Side-chain swaps in a minibinder against a restriction endonuclease

The binder covered a broad, mostly helical surface of the restriction endonuclease from Paeniglutamicibacter gangotriensis, where charged side chains lay beside exposed loops and hydrophobic patches. All structures and binding effects described here were computed, and none was measured.

Target sequence: MMIDVMNLPDWKTSNAGTRIRAALWLASEIGEGGVFTKARLREAFPGVEQIDRRMRDLRKDDWVFSTYAQERSLAVDELRLVKIGGPVWEVGYRSTTTRTVSDRERRDTLARDNFACVFCGIGAGQTYSADPAHSGQLSVTWCGSAGPAGRYVTSCKLCRNPLDGADSSNDAFDAAARLDPAESQVLAQWIAAGYRTPQKLDKAWTLVRLLSKAQRDDLLHRLEPIT

Starting binder, 86 residues: GLEELLKYINQVHEDILEDPGFTNPYDMFEFFIKSIKVFFREEGITDPEEQDRIIQIALQAFKAFMKKEWKYDFTDEQLQQLNAQQ

Predicted structure:
Amino acid sequence: MMIDVMNLPDWKTSNAGTRIRAALWLASEIGEGGVFTKARLREAFPGVEQIDRRMRDLRKDDWVFSTYAQERSLAVDELRLVKIGGPVWEVGYRSTTTRTVSDRERRDTLARDNFACVFCGIGAGQTYSADPAHSGQLSVTWCGSAGPAGRYVTSCKLCRNPLDGADSSNDAFDAAARLDPAESQVLAQWIAAGYRTPQKLDKAWTLVRLLSKAQRDDLLHRLEPIT
Amino acid sequence: GLEELLKYINQVHEDILEDPGFTNPYDMFEFFIKSIKVFFREEGITDPEEQDRIIQIALQAFKAFMKKEWKYDFTDEQLQQLNAQQ
């Protein structure tokens, strides 16, 4: 749905609740692609405690904001309005989003998965070997093939969106044929499970990649033979 | 004072908890400590000794937050090292 800014209700005089008024302010005063500060939002809504929490509410209506977490060029007190979502000010508006993870479930999933993609093992902030300029960006999404009833899993962008033309069965069978017997058994376990299960070494490596260089050097010394 | 600092810290913790982009404990730390520097600017706190005292309080709050909400155990040494890199 295209939002016509010229026909929006006035955010200053609307009788609507603060979530709707904040959405109107964003659409009219900031616009898609615009950057704003939390301070500017609070100045627009004086006396409204926790006005900045309306961003969380609006995310449930398909509104998209970038923060420092997604966009390092933003200051920590800035947000970008990336996409105007549902027109929450319209009578009869209903969200079309059918599945969302709760904040608690997202955090529990990340911790369970050791802050790493369950499919390829990449940790948050790691770079892909084929493109060192890109870092792993993790999300928690529903995976219907993870276990008998499905579950939320941690996954990176590449594993959520498989590469175009990567569906060649010959490449997969050739790659599997080159594995040693132990690797083949692990791959068979992953195929049967429907997802890559964490291995002790992969878990250790993912956690090591989160360490500073000094910490990695210290760990390396501890792993060296003493005598 | 201290009450204002703790209220600010709680707001930053809530921002981390509710932002789906935070998936790396070290990125959470970077965001947190940079947010404390914004607090210094907004409150006009320029004395380095006072800033250091505030940072030490904030580091302990962050450590507890990460253990409680993210099941991630930073050590005091790790937090001091990470802070020195900022």

Each design was made from the best one so far, called the parent.

1. E18->D + D19->H. At the end of the binder's first helix, E18 formed salt bridges with target R53 and R56, while D19, in the following loop, hydrogen-bonded to target T67 and Q70. The design scored below the parent and was dropped. It could not be placed reliably on the target, so its contacts were unknown. A shorter acid at 18 or the lost carboxylate at 19 might have been responsible.

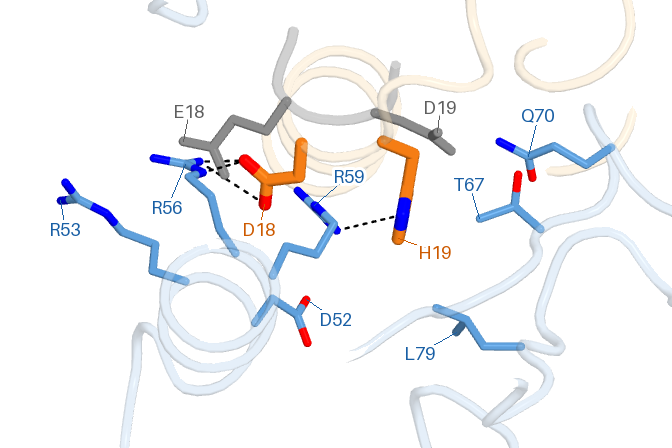
E18->D + D19->H, with old side chains in gray, new ones in orange and target residues, including R53, R56, T67 and Q70, in blue. Dashes in these pictures mark polar contacts in a single prediction; the description keeps to bonds found in a majority of the models.

2. F31->V. In the binder's second helix, F31 rested against target Y68 and V76. Predicted binding was about the same, and the parent stayed. Valine reached both partners, suggesting that this patch did not require an aromatic ring.

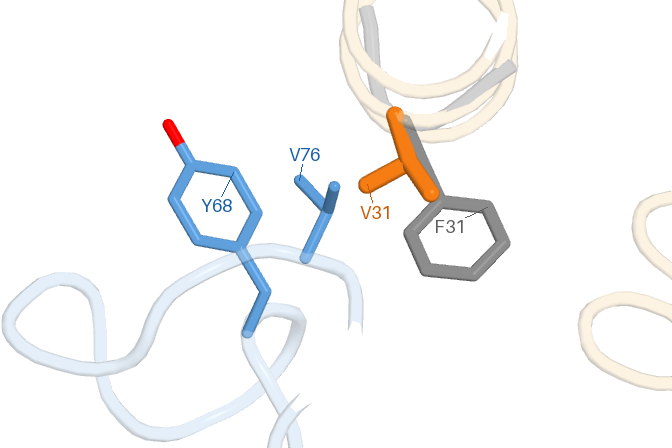
F31->V beside target Y68 and V76.

3. L17->A. Near the end of the first helix, L17 lay against target R107 and made a backbone hydrogen bond to target R106. Predicted affinity increased greatly, and this design became the parent. Alanine kept both contacts and added a backbone hydrogen bond to R107. Binder E18 also settled against target D103, although binder F22 lost its backbone bond to R106. The smaller side chain probably let the helix end, with its free carbonyls, approach the arginines more closely.

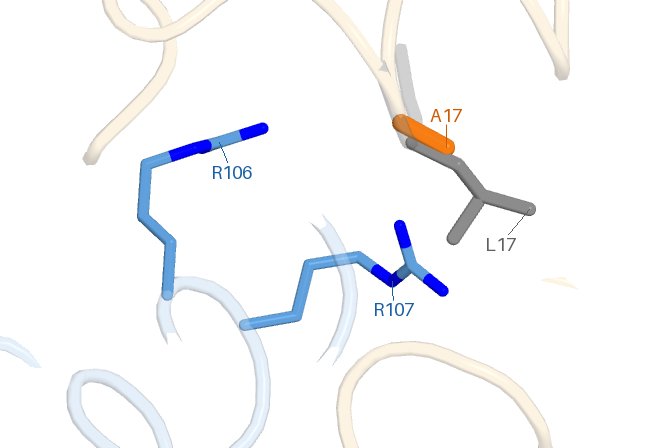
L17->A beside target R106 and R107.

4. E18->P. Besides pairing with target R53 and R56, binder E18 touched target D103 and made a backbone hydrogen bond to target R59. The predicted effect was strongly negative, so the parent stood. Proline only rested against R56. Binder F22 regained its bond to target R106, but binder A17 and N24 lost theirs to target R107 and A124, respectively. Removing the charge and constraining the backbone likely both contributed.

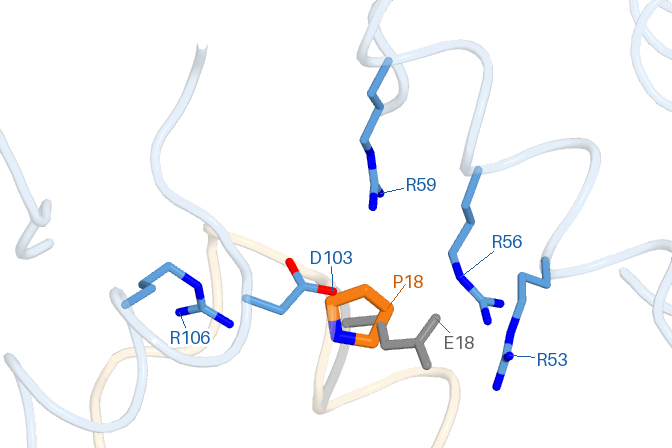
E18->P among target R53, R56, R59, D103 and R106.

5. I16->D. This first-helix isoleucine only grazed target R106. The design scored far below the parent and was discarded. No dependable binding arrangement emerged, and so slight a contact did not explain the loss. Isoleucine may have supported the binder's own fold in a way that aspartate could not.

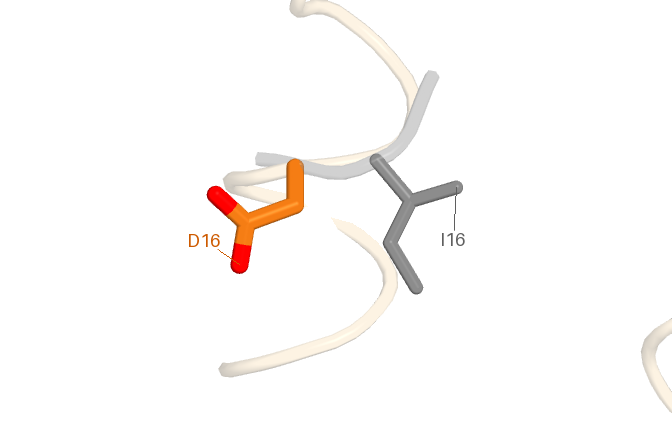
I16->D, with no target residue near enough to draw.

6. Y72->E. In the loop after the binder's third helix, Y72 leaned on target F115. Predicted binding was much weaker, and tyrosine was retained. Glutamate found no lasting partner, and binder A17 lost its hold on target R106 and R107. A carboxylate was probably a poor match for the phenyl ring, with effects that spread along the interface.

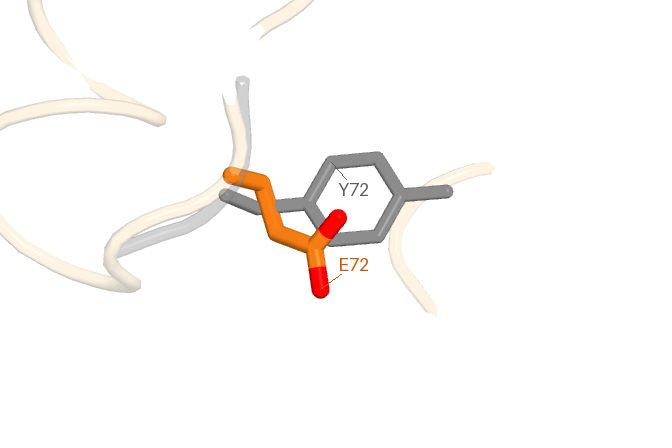
Y72->E, with the old binder laid onto the new pose and no target residue near enough to draw.

7. D19->E + E69->M. Binder D19 hydrogen-bonded to target T67, Q70 and, through its backbone, R106, while E69 in the third helix formed salt bridges with target R104 and R107. Predicted affinity decreased, and neither swap was kept. E19 preserved those bonds and added a salt bridge to target R59, but neighboring E18 lost its backbone bond to R59 and its packing against target R56. M69 merely brushed R107. The lost charge pairs at 69 may have outweighed the gain at 19, though the swaps were not tested apart.

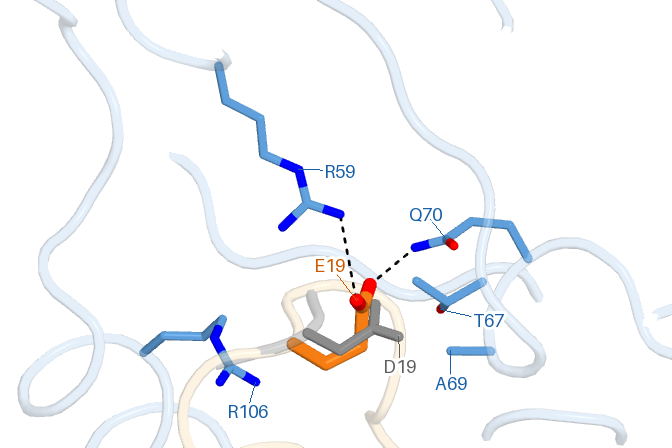
D19->E among target R59, T67, A69, Q70 and R106.

8. Y8->H. In the first helix, Y8 made no persistent contact with the target. The design scored about level with the parent, which remained in place. Histidine found no partner either, consistent with a position outside the interface.

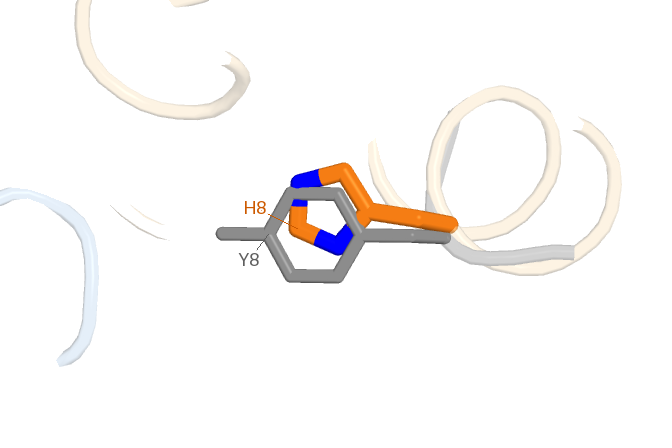
Y8->H, with no target residue within drawing distance.

9. D27->E. Early in the second helix, D27 formed a salt bridge with target R72. The predicted effect was roughly neutral, and aspartate stayed. Glutamate made the same bridge, presumably because the flexible arginine could accommodate either length of acid.

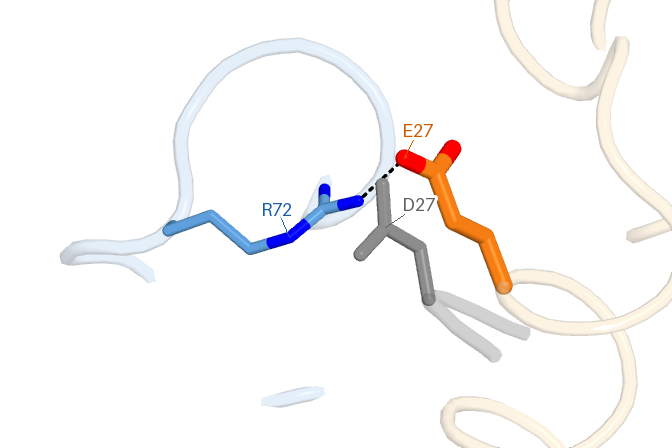
D27->E beside target R72.

10. Q11->N + Y72->F. Binder Q11, in the first helix, only skimmed target R42 and D52, while Y72 sat against target F115. Predicted binding was much stronger, and both swaps joined A17 in the new parent. N11 hydrogen-bonded to target D52 and R56, and F72 kept the contact with F115. Binder E42 gained a salt bridge to target R42, while binder E18 lost its bridge to target R53. The shorter amide, able to both donate and accept hydrogen bonds, seemed well placed between an acid and an arginine. Removing the hydroxyl at 72 might also have helped, so neither swap could take sole credit.

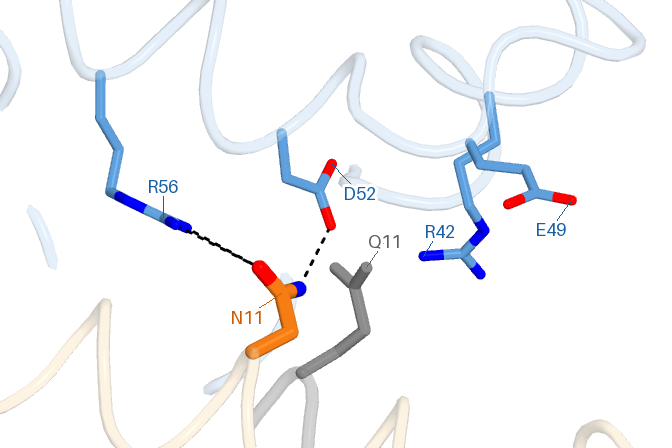
Q11->N among target R42, E49, D52 and R56.

11. S35->F. From the second helix, S35 made only glancing contact with target V76. This design scored below the parent and was set aside. Phenylalanine pressed against target K38, V76 and D77, so added contact alone did not account for the result. The ring may have crowded the two charged residues or shielded them from water.

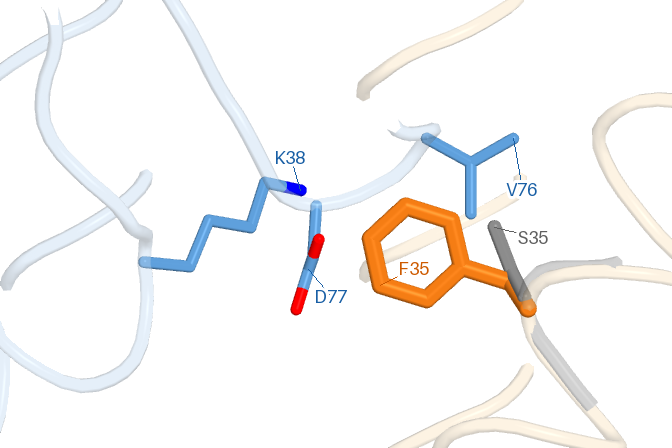
S35->F beside target K38, V76 and D77.

12. A17->D + T23->V. Binder A17 made backbone hydrogen bonds to target R106 and R107, and T23, in the loop after the first helix, lay against target L110 and L138. The predicted effect was negative, leaving the parent unchanged. D17 traded the backbone bond to R107 for a salt bridge, while V23 still touched both leucines. That trade may have been unfavorable, but a cost from losing the threonine hydroxyl could not be excluded.

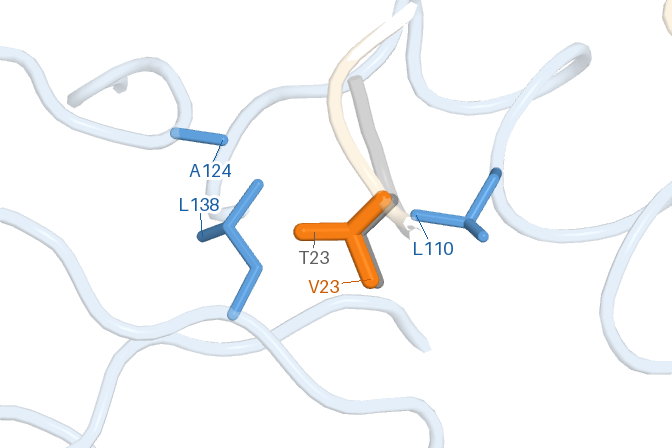
T23->V among target L110, A124 and L138.

13. P25->M + M28->N. At the start of the second helix, P25 packed against target F115, which binder M28 only just reached. Predicted binding was weaker, and the pair was dropped. The binder shifted, bringing M25 against target L163 and D167 and leaving N28 without a stable partner. Binder K7 gained a salt bridge to target E49, but A17 came away from target R106 and R107. Either swap could have unsettled the packing around F115.

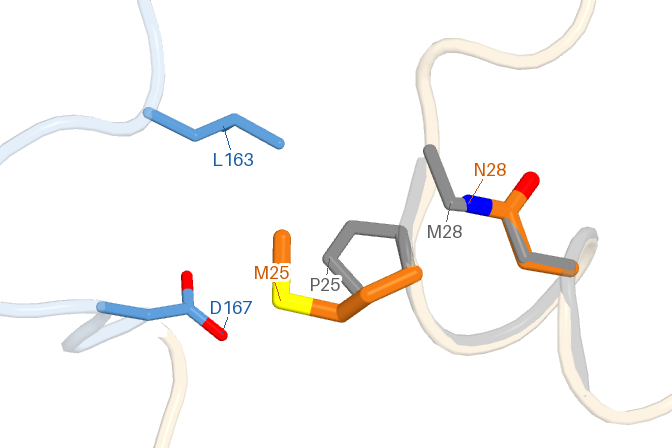
P25->M + M28->N near target L163 and D167, with the old binder laid onto the new pose.

14. P25->R. Here the proline resting on target F115 was replaced alone. Predicted affinity decreased sharply, and the parent was kept. R25 formed a salt bridge with target D167 and a hydrogen bond to the backbone of target A166. Again the binder shifted, gaining the K7 bridge and losing the A17 contacts. Both replacements at 25 thus suggested that compact proline helped seat the binder on F115, whereas longer side chains displaced it.

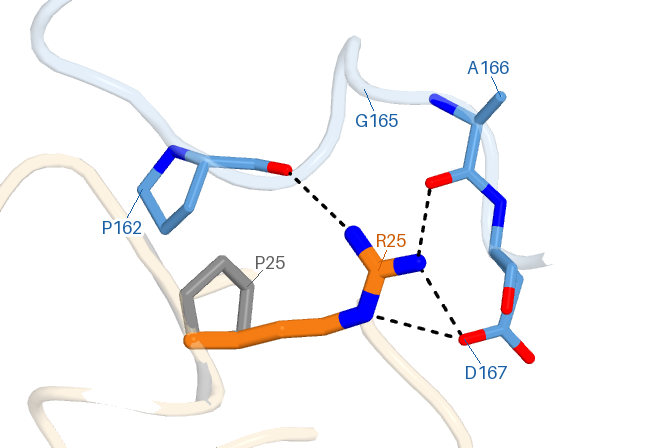
P25->R near target P162, G165, A166 and D167, with the old binder laid onto the new pose.

15. D15->P + E18->R. In the first helix, D15 formed salt bridges with target K38 and R56, and E18 also paired with R56. The design scored far below the parent and was not carried forward. P15 scarcely reached R56, while R18 paired with target D103 but sat near the like charge of target R53. Binder N11 lost both hydrogen bonds, and binder E14 lost its bridge to R53, although D19 gained one to target R59. Proline probably distorted the helix, and removing two acids likely spoiled its match to this basic surface.

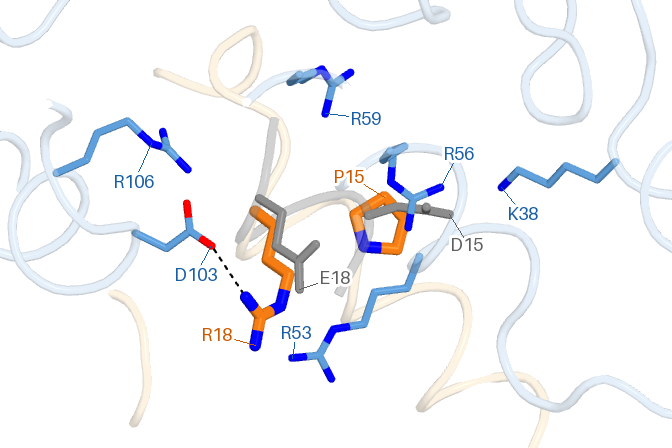
D15->P + E18->R among target K38, R53, R56, R59, D103 and R106.

The best overall was design 10, carrying L17->A + Q11->N + Y72->F. It scored far above the starting binder, and its interface was predicted with confidence.

Final sequence: GLEELLKYINNVHEDIAEDPGFTNPYDMFEFFIKSIKVFFREEGITDPEEQDRIIQIALQAFKAFMKKEWKFDFTDEQLQQLNAQQ

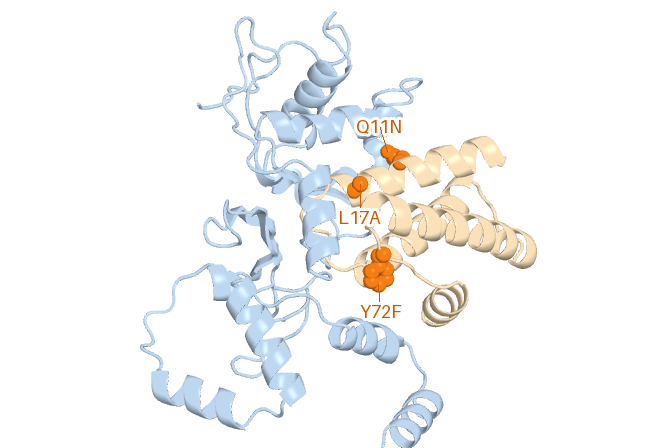
The whole final complex, with the target in pale blue, the binder in pale orange and side chains that differ from the start as orange spheres.

The predictions favored a first helix that presented acids at binder positions 14, 15 and 18 to target K38, R53 and R56, with a small alanine at 17 whose backbone could engage target R106 and R107. Asparagine at 11 and phenylalanine at 72 were favored as a pair. Around target F115, the preferred arrangement was proline at binder 25 and an aromatic ring at 72, alongside binder W70. The modelled interface also included binder D19 against target T67 and Q70, and binder E69 against target R104 and R107. Either acid served at binder 27, and either phenylalanine or valine at 31. The predictions disfavored an acid at 16 or 72, proline at 18, a long side chain at 25 and a bulky ring at 35. New salt bridges did not rescue designs that gave up backbone hydrogen bonds at 17.